Nanobody edits against ribosomal protein eS17

The starting design is a 126-residue nanobody (VHH) that lays all three of its CDR loops against a largely helical surface of small ribosomal subunit protein eS17, from the TACK group of archaea. All structures and binding outcomes here are computed, and none has been measured.

Target sequence: MGRVKPRYVKSIAAKLLEAYPDKFTDSFDENKKIVAELADVGSKRVRNRIAGYITRLVKASKAKEKQEESTIATP

Starting nanobody: QVQLQESGGGLVQAGGSLRLSCAASERISDDYAIGWFRQGPGKEREFAAAIVLVTDSTYYADSVKGRFTISRDNDKNTVYLQMNSLKPDDTAVYYCAALLNWVPSLITNPNGYDYWGQGTQVTVSS

The two are predicted to dock like this:
């Protein structure tokens, strides 16, 4: 019974994103189900943390894509 | 915030090797990927290589696969680009860059990177 470190959560999330880049969305609820299917982690709390981190990364990438589209217009 | 400094550029004959370094001014969070981009004369900036810091996963452009190797030194906050079998077409200014909150789709996209170094010139003569 050990403490789950943030790097452990981030590492699993990153590996899932690298392996399944097209499966994840910006929906936490969808990503919870996807993580549960793809990763064998022992607790719901850890699975939810992984899904939360993935959701944050997907949301950040969509914000950068939206920002990229607007930079076509000259400031 | 994060400041990046490239070094190791120079003039080399075709077939030669160079090792570029990207030193960060402070410890780089595991939330980053570190990428190398290059811009040849009259060309747009293009992806060369990247490393995801939390997993050490590496990514390479097809044009450099098998010739370039990206790596890092955890203790020194430095990322390296070992460039072997250099060709005149590799002549470019090489930039390192940091991507916060990476996803695979952004790794090769220079527009997604948050912090950039000033660049180091690599010139490969025939």
């Amino acid at each position: 019974m050990g403490r789950v470190k943030p790097r452990y959560v981030k590492s699993i999330a990153a590996k899932l994103l690298e392996a399944y880049p097209d499966k994840f969305t910006d929906s936490f609820d969808e990503n919870k189900k996807i993580v549960a299917e793809l990763a064998d982690v022992g607790s719901k709390r850890v699975r939810n943390r992984i899904a939360g981190y993935i959701t944050r990364l997907v949301k950040a990438s969509k914000a950068k894509e939206k920002q990229e589209e607007s930079t076509i217009a000259t400031p | 915030q994060v400041q990046l400094q490239e070094s190791g550029g120079g003039l080399v004959q075709a077939g030669g090797s160079l090792r570029l370094s990207c030193a960060a001014s402070e410890r780089i969070s595991d939330d980053y990927a570190i990428g190398w981009f290059r811009q040849g004369p009259g060309k747009e900036r293009e992806f060369a290589a990247a490393i995801v810091l939390v997993t050490d996963s590496t990514y390479y452009a097809d044009s450099v696969k098998g010739r370039f190797t990206i790596s890092r030194d955890n203790d020194k906050n430095t990322v390296y680009l070992q460039m072997n079998s250099l060709k005149p077409d590799d002549t470019a200014v090489y930039y390192c860059a940091a991507l916060l909150n990476w996803v695979p789709s952004l790794i090769t996209n220079p527009n997604g990177y948050d912090y950039w170094g000033q660049g180091t010139q690599v010139t490969v003569s025939s």

Numbering is sequential along each chain and follows no antibody scheme. In CDR1, D30 forms a salt bridge with the target's R7, while D31 pairs with its K10 and R56 and hydrogen-bonds to its Y53. In CDR2, V54 rests against the target's K10 and S11, and S57 hydrogen-bonds to its E18. CDR3 residues 101 to 104 cover the target's A14, L17, E18, L57, A60 and S61, and the later part of that loop reaches its K64 and E68.

All edits are on the binder. Each candidate is built on the template, meaning the best design so far, and compared with it.

The S57P/L106I variant probably binds the target far worse than the template. In CDR2, proline still touches the target's E18 but has no hydroxyl to keep the serine's hydrogen bond. In CDR3, isoleucine stays on the target's S61 but loses the leucine's contact with K64. Either loss could matter, as could a stiffer CDR2 backbone. Neither edit is kept.

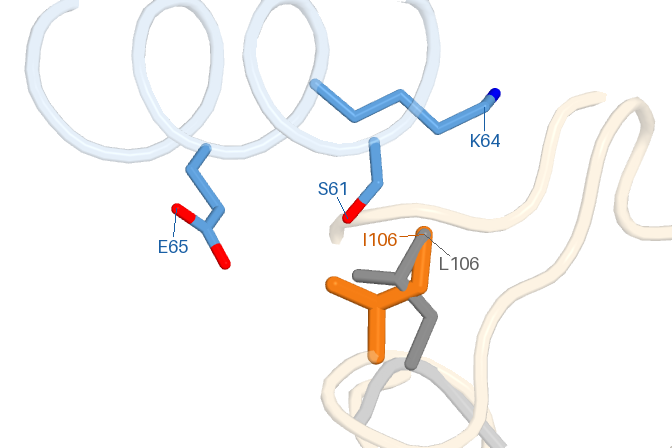
L106I beside the target's S61, K64 and E65, with the old side chain in gray, the new one in orange and target residues in blue. These views use one predicted model apiece and draw its polar contacts as dashes; the text goes by what most predictions agree on, which may be fewer bonds.

With N101V on the binder, predicted binding is down. The CDR3 asparagine lies against the target's L57 and A60, whereas valine shifts to A60 and K64. The binder's D31 also loses its salt bridge to the target's R56, and L100 its backbone hydrogen bond to K64, although T55 gains a contact with A14. A short side chain that branches near the backbone seems a poor fit for reaching L57. The template stays.

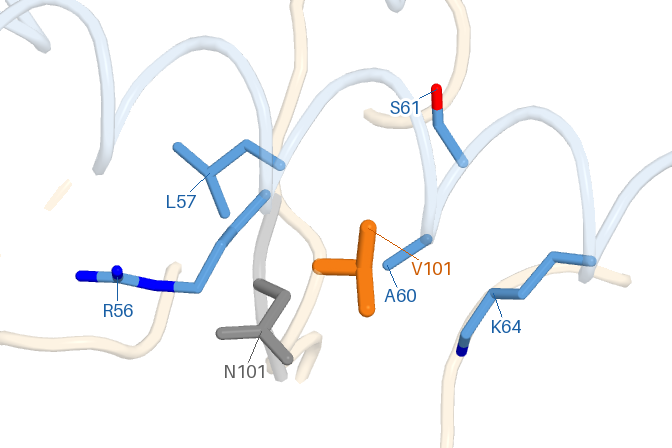
N101V with the target's R56, L57, A60, S61 and K64.

The next candidate, D31R, is predicted to underperform the template. Arginine still touches the target's K10, but it gives up the aspartate's salt bridges and its hydrogen bond to Y53, and it puts a positive charge near R56. The binder's D30 picks up a salt bridge to K10, apparently too little to offset reversing the charge at this basic patch. The edit is dropped.

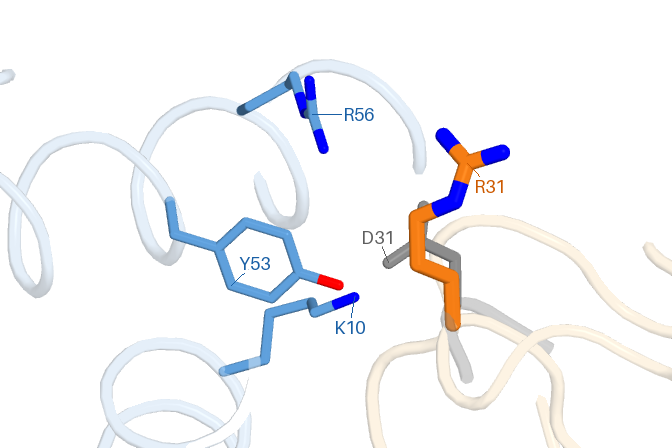
D31R with the target's K10, Y53 and R56.

The S57K/G112K variant is expected to bind about as strongly as the template. K57 touches the target's E18 but loses the hydrogen bond and forms no salt bridge. In CDR3, K112 keeps the glycine's backbone hydrogen bond to the target's K64, adds packing and hydrogen bonding there, and pairs with E68. A gain at one site may cancel a loss at the other, or both may be nearly neutral. Neither edit is carried forward.

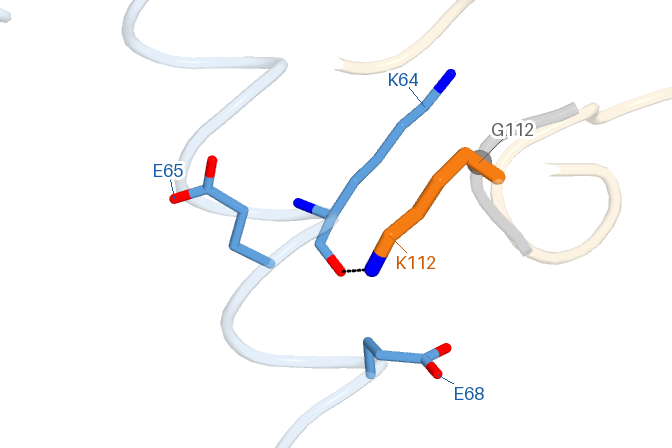
G112K with the target's K64, E65 and E68.

Modelling suggests that V52Q/T55K severely hinders recognition of the target. In the template these CDR2 residues only graze the surface, V52 at the target's E18 and T55 at its S11, A14, K15 and E18. The variant cannot be placed on the target with confidence, so its contacts are unknown. Longer side chains may lack room here, and lysine could be repelled by the target's K15. Both edits are discarded.

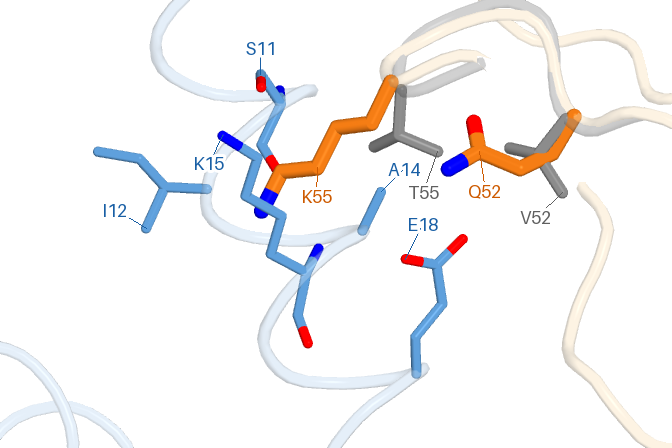
T55K and V52Q, with the variant laid onto the earlier design's pose, near the target's S11, I12, A14, K15 and E18.

With S105R/T108P included, the binder is expected to outbind the template. In CDR3, S105 hardly reaches the target's E65, whereas the longer, positive arginine forms a salt bridge with it and hydrogen-bonds to S61. Position 108 has no lasting target contact before or after, though proline may steady the loop. The arginine offers the more visible explanation, but the edits are not tested apart. This candidate becomes the template.

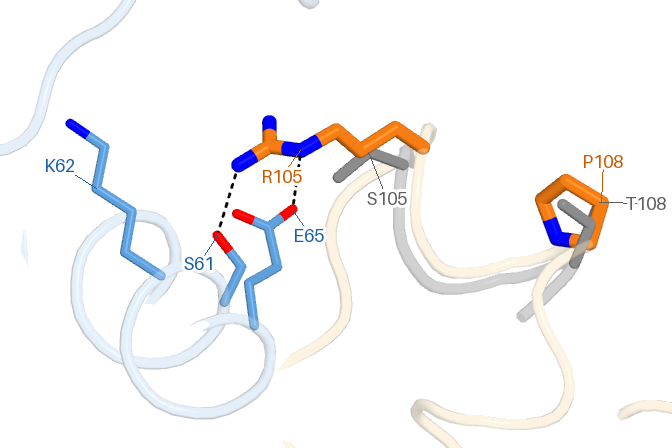
S105R and T108P with the target's S61, K62 and E65.

The I28L/P110K variant probably binds the target better than the template. Neither position 28 in CDR1 nor position 110 in CDR3 holds a steady target contact, with the old or the new side chain. The binder's D30 gains packing against the target's R7, which hints at a small loop adjustment, but the contacts do not really explain the result. Both edits join the template.

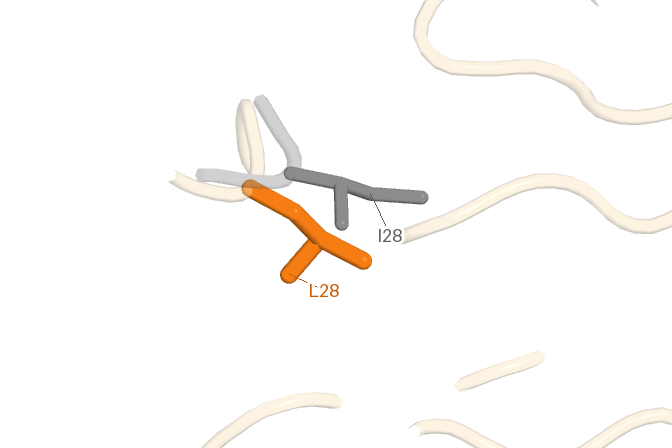
I28L, with no target residue close enough to be drawn.

With D31G/D114G on the binder, predicted binding is sharply down. G31 only brushes the target's Y53, without the aspartate's hydrogen bond or its salt bridges to K10 and R56. In CDR3, G114 loses the salt bridge to the target's K64. Removing negative charge opposite two separate basic sites is a likely cause, and the glycines may also loosen the loops. The template is unchanged.

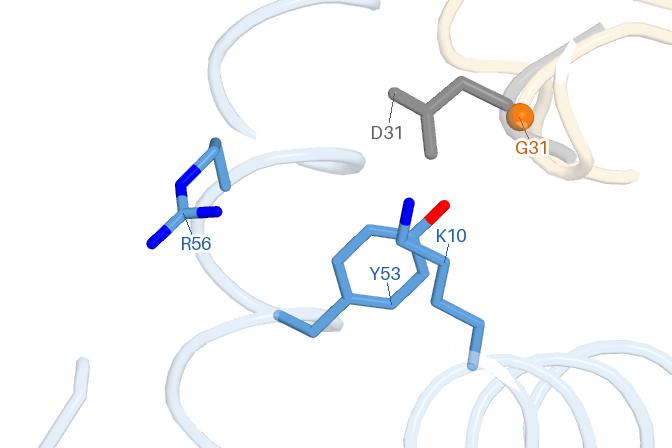
D31G with the target's K10, Y53 and R56.

N101L is predicted to outperform the template. Leucine keeps the asparagine's contacts with the target's L57 and A60 and extends to R56. New packing also appears between the binder's T55 and the target's S11, between Y59 and E18, and between L99 and K64. Leucine has much the same shape as asparagine and, unlike valine, branches away from the backbone, so it plausibly fills the same space with a surface better suited to nonpolar neighbours. N101L enters the template.

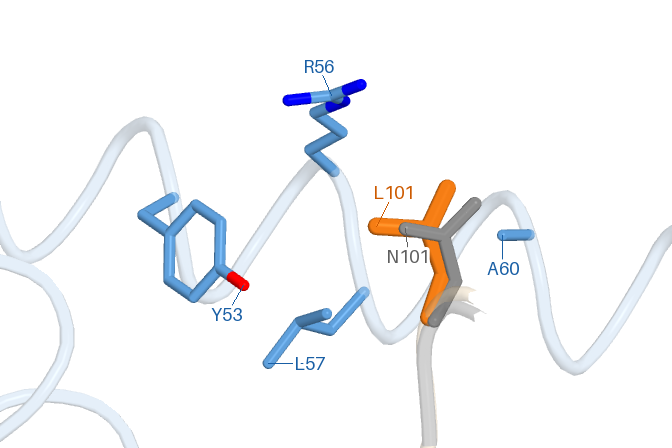
N101L with the target's Y53, R56, L57 and A60.

The D31L/L99T variant is expected to bind much less strongly than the template. At this stage D31 pairs with the target's K10 and hydrogen-bonds to Y53, and L99 in CDR3 leans on the target's K64. No reliable binding pose emerges for the variant. Leucine cannot supply the aspartate's polar interactions, and threonine offers less nonpolar reach than leucine, but their shares of the loss are unknown. Neither is kept.

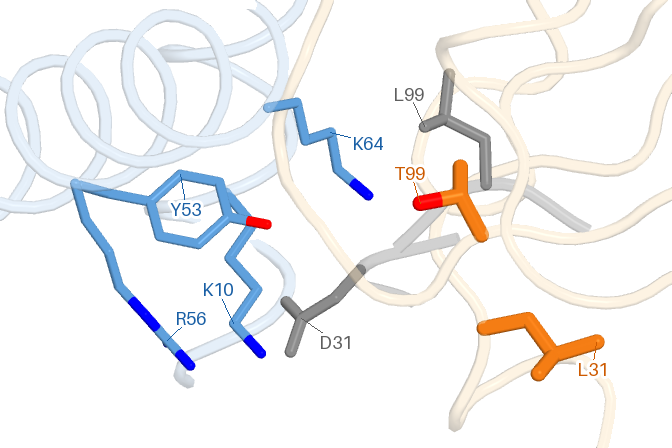
D31L and L99T, with the variant laid onto the earlier design's pose, near the target's K10, Y53, R56 and K64.

Modelling suggests that V54S/G112L hinders recognition of the target. S54 keeps the valine's backbone hydrogen bond to the target's R7 and its contact with K10, but lets go of S11. L112 lies against the target's K64 and E68 without the glycine's backbone hydrogen bond. Elsewhere the binder's V103 and L106 gain contacts with the target's L17 and E65, while P104 leaves P21. Thinner packing in CDR2 is one plausible cause, though it is not isolated. The template stays.

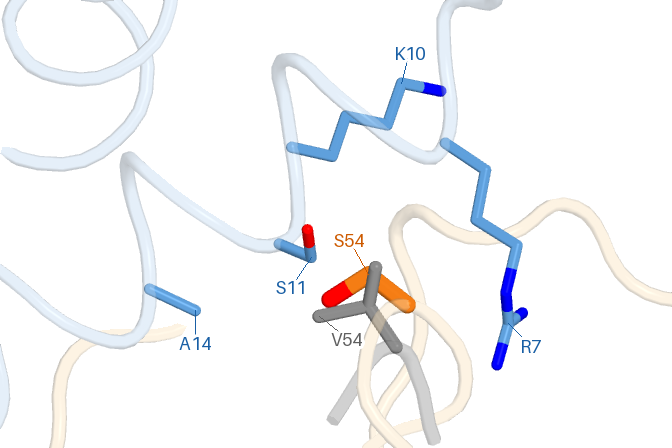
V54S with the target's R7, K10, S11 and A14.

With L101N/R105S included, the binder is expected to underperform the template. Both edits restore starting residues. N101 no longer reaches the target's R56, and S105 loses the arginine's bonds to S61 and E65. The binder's T55 and Y59 also lose packing, on the target's S11 and K15 and on its E18 respectively. This agrees with the earlier gains without separating the two positions, and L101 and R105 remain.

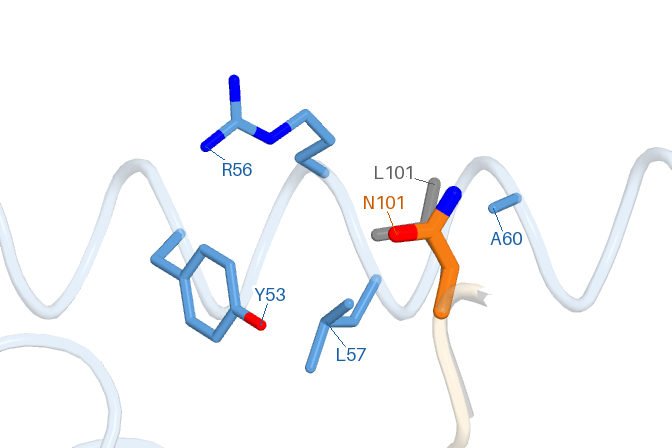
L101N with the target's Y53, R56, L57 and A60.

The G112P variant probably binds the target about as well as the template. Proline exchanges the glycine's backbone hydrogen bond to the target's K64 for packing against the same residue. That hydrogen bond therefore looks replaceable, which shifts suspicion in the V54S/G112L candidate toward V54S without settling the matter. G112 is retained.

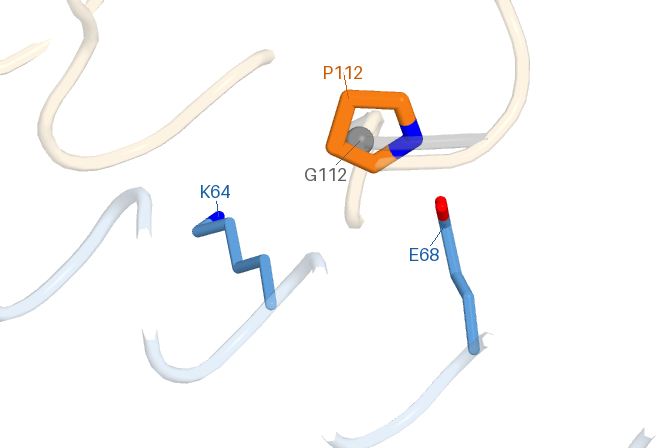
G112P with the target's K64 and E68.

With R105G/L106P on the binder, predicted binding is down. Glycine gives up the arginine's salt bridge to the target's E65 and hydrogen bond to S61, and proline only skims S61 where leucine sat against it. The binder's Y59 and P104 also lose packing on the target's E18 and P21. Lost side-chain reach and a changed CDR3 backbone could both contribute. The edits are dropped.

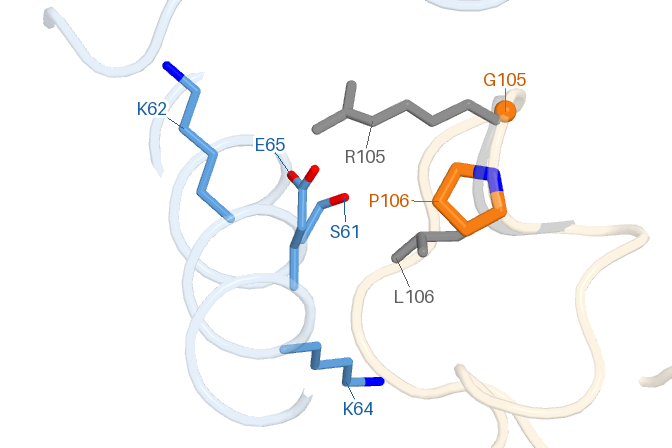
R105G and L106P with the target's S61, K62, K64 and E65.

D31R/D114S is predicted to underperform the template by a wide margin. R31 again sits near the like-charged R56 of the target, losing the bonds to K10 and Y53. S114 keeps only a hydrogen bond to the target's K64 in place of a salt bridge. The binder's D30 and T55 lose packing too, though T55 gains a hydrogen bond to the target's E18. The drop exceeds that of D31R alone, suggesting that the charge at 114 matters, but the templates differ. Neither edit is kept.

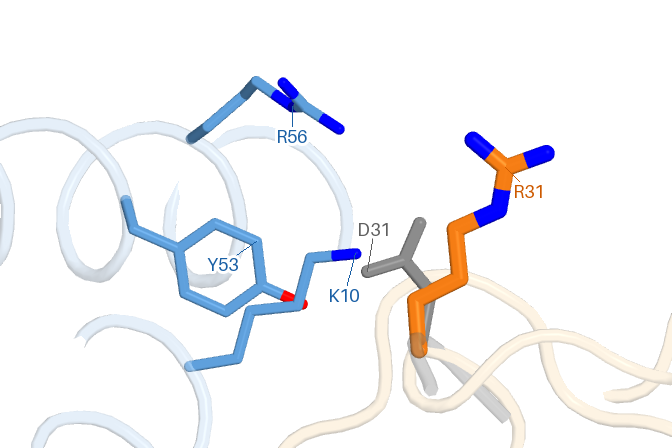
D31R with the target's K10, Y53 and R56.

The L101I variant is expected to bind much less strongly than the template. Isoleucine touches the target's A60 and S61 and abandons R56 and L57. In CDR2, the binder's Y59 loses its hold on the target's E18, while T55 trades packing on S11 for a hydrogen bond to E18. Leucine and isoleucine are isomers, so shape is the likely cause: like valine, isoleucine branches next to the backbone and misses L57. L101 stays.

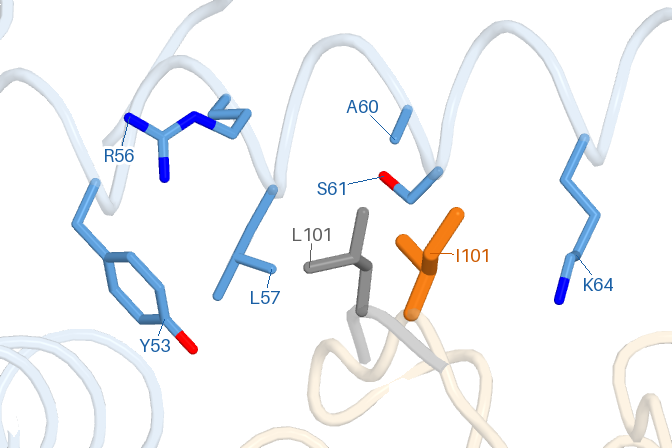
L101I with the target's Y53, R56, L57, A60, S61 and K64.

Modelling suggests that D31Q/Y59K severely hinders recognition of the target. Neutral glutamine still lies against the target's K10 and Y53, but without the salt bridge or hydrogen bond. In CDR2, Y59 both covers and hydrogen-bonds to the target's E18, whereas lysine makes no stable contact despite its complementary charge. The binder's L101 also slips off the target's R56. Either edit could account for much of the loss, and both are discarded.

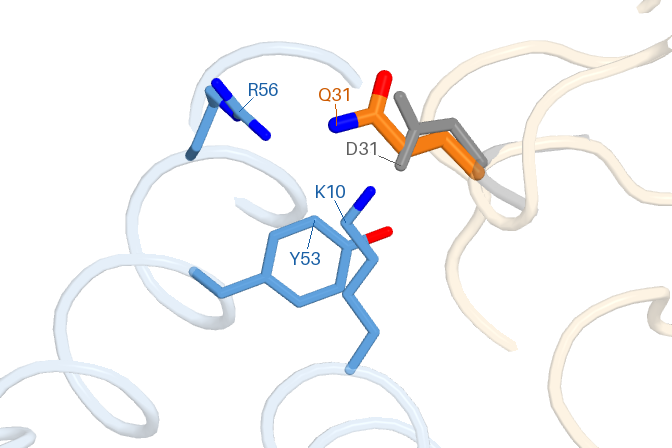
D31Q with the target's K10, Y53 and R56.

With D31E/L99Q included, the binder is expected to underperform the template. Glutamate keeps the charge and pairs with the target's K10 and R56, but touches Y53 without hydrogen-bonding to it. Q99 only grazes the target's K64, which the binder's L106 now contacts. The binder's T55, Y59 and P104 all lose some packing. The longer acid may shift the fit, or the loss of L99 may be responsible. The template is unchanged.

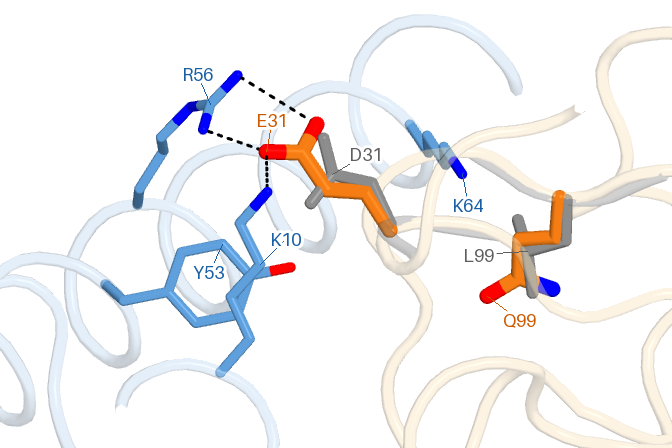
D31E and L99Q with the target's K10, Y53, R56 and K64.

The best design overall carries I28L/N101L/S105R/T108P/P110K. It is predicted to bind far better than the starting nanobody, and its interface is modelled with confidence.

Final nanobody: QVQLQESGGGLVQAGGSLRLSCAASERLSDDYAIGWFRQGPGKEREFAAAIVLVTDSTYYADSVKGRFTISRDNDKNTVYLQMNSLKPDDTAVYYCAALLLWVPRLIPNKNGYDYWGQGTQVTVSS

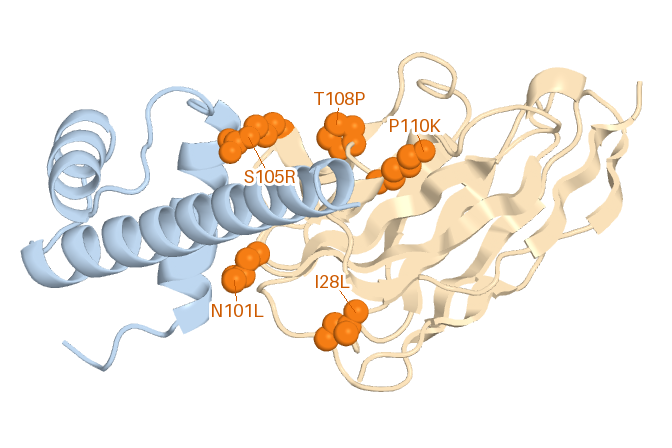
The whole final complex, with the target in pale blue, the binder in pale orange and the side chains that differ from the start as orange spheres.

For this target, the predictions favor a nonpolar centre flanked by matched charges. The clearest preference is leucine at binder position 101, against the target's R56, L57 and A60, where valine and isoleucine both fare poorly. Beside it, W102, V103 and P104 carry much of the packing, although they were never varied. Aspartate is favored at 31, facing the target's K10 and Y53, since every candidate that replaces it falls behind. D30, also never varied, pairs with the target's R7. Paired edits give less direct support to an acid at 114 for the target's K64, arginine at 105 for its S61 and E65, and leucines at 99 and 106.

In CDR2, again from paired edits, the predictions favor compact residues at 52 and 55, valine at 54, and serine at 57 and tyrosine at 59 to hydrogen-bond with the target's E18. Position 112 appears tolerant, and L28, P108 and K110 are carried along with no clear contact role. The changes to avoid are positive charge at 31, branching next to the backbone at 101, long side chains at 52 and 55 together, and removal of the acids that face the target's basic residues.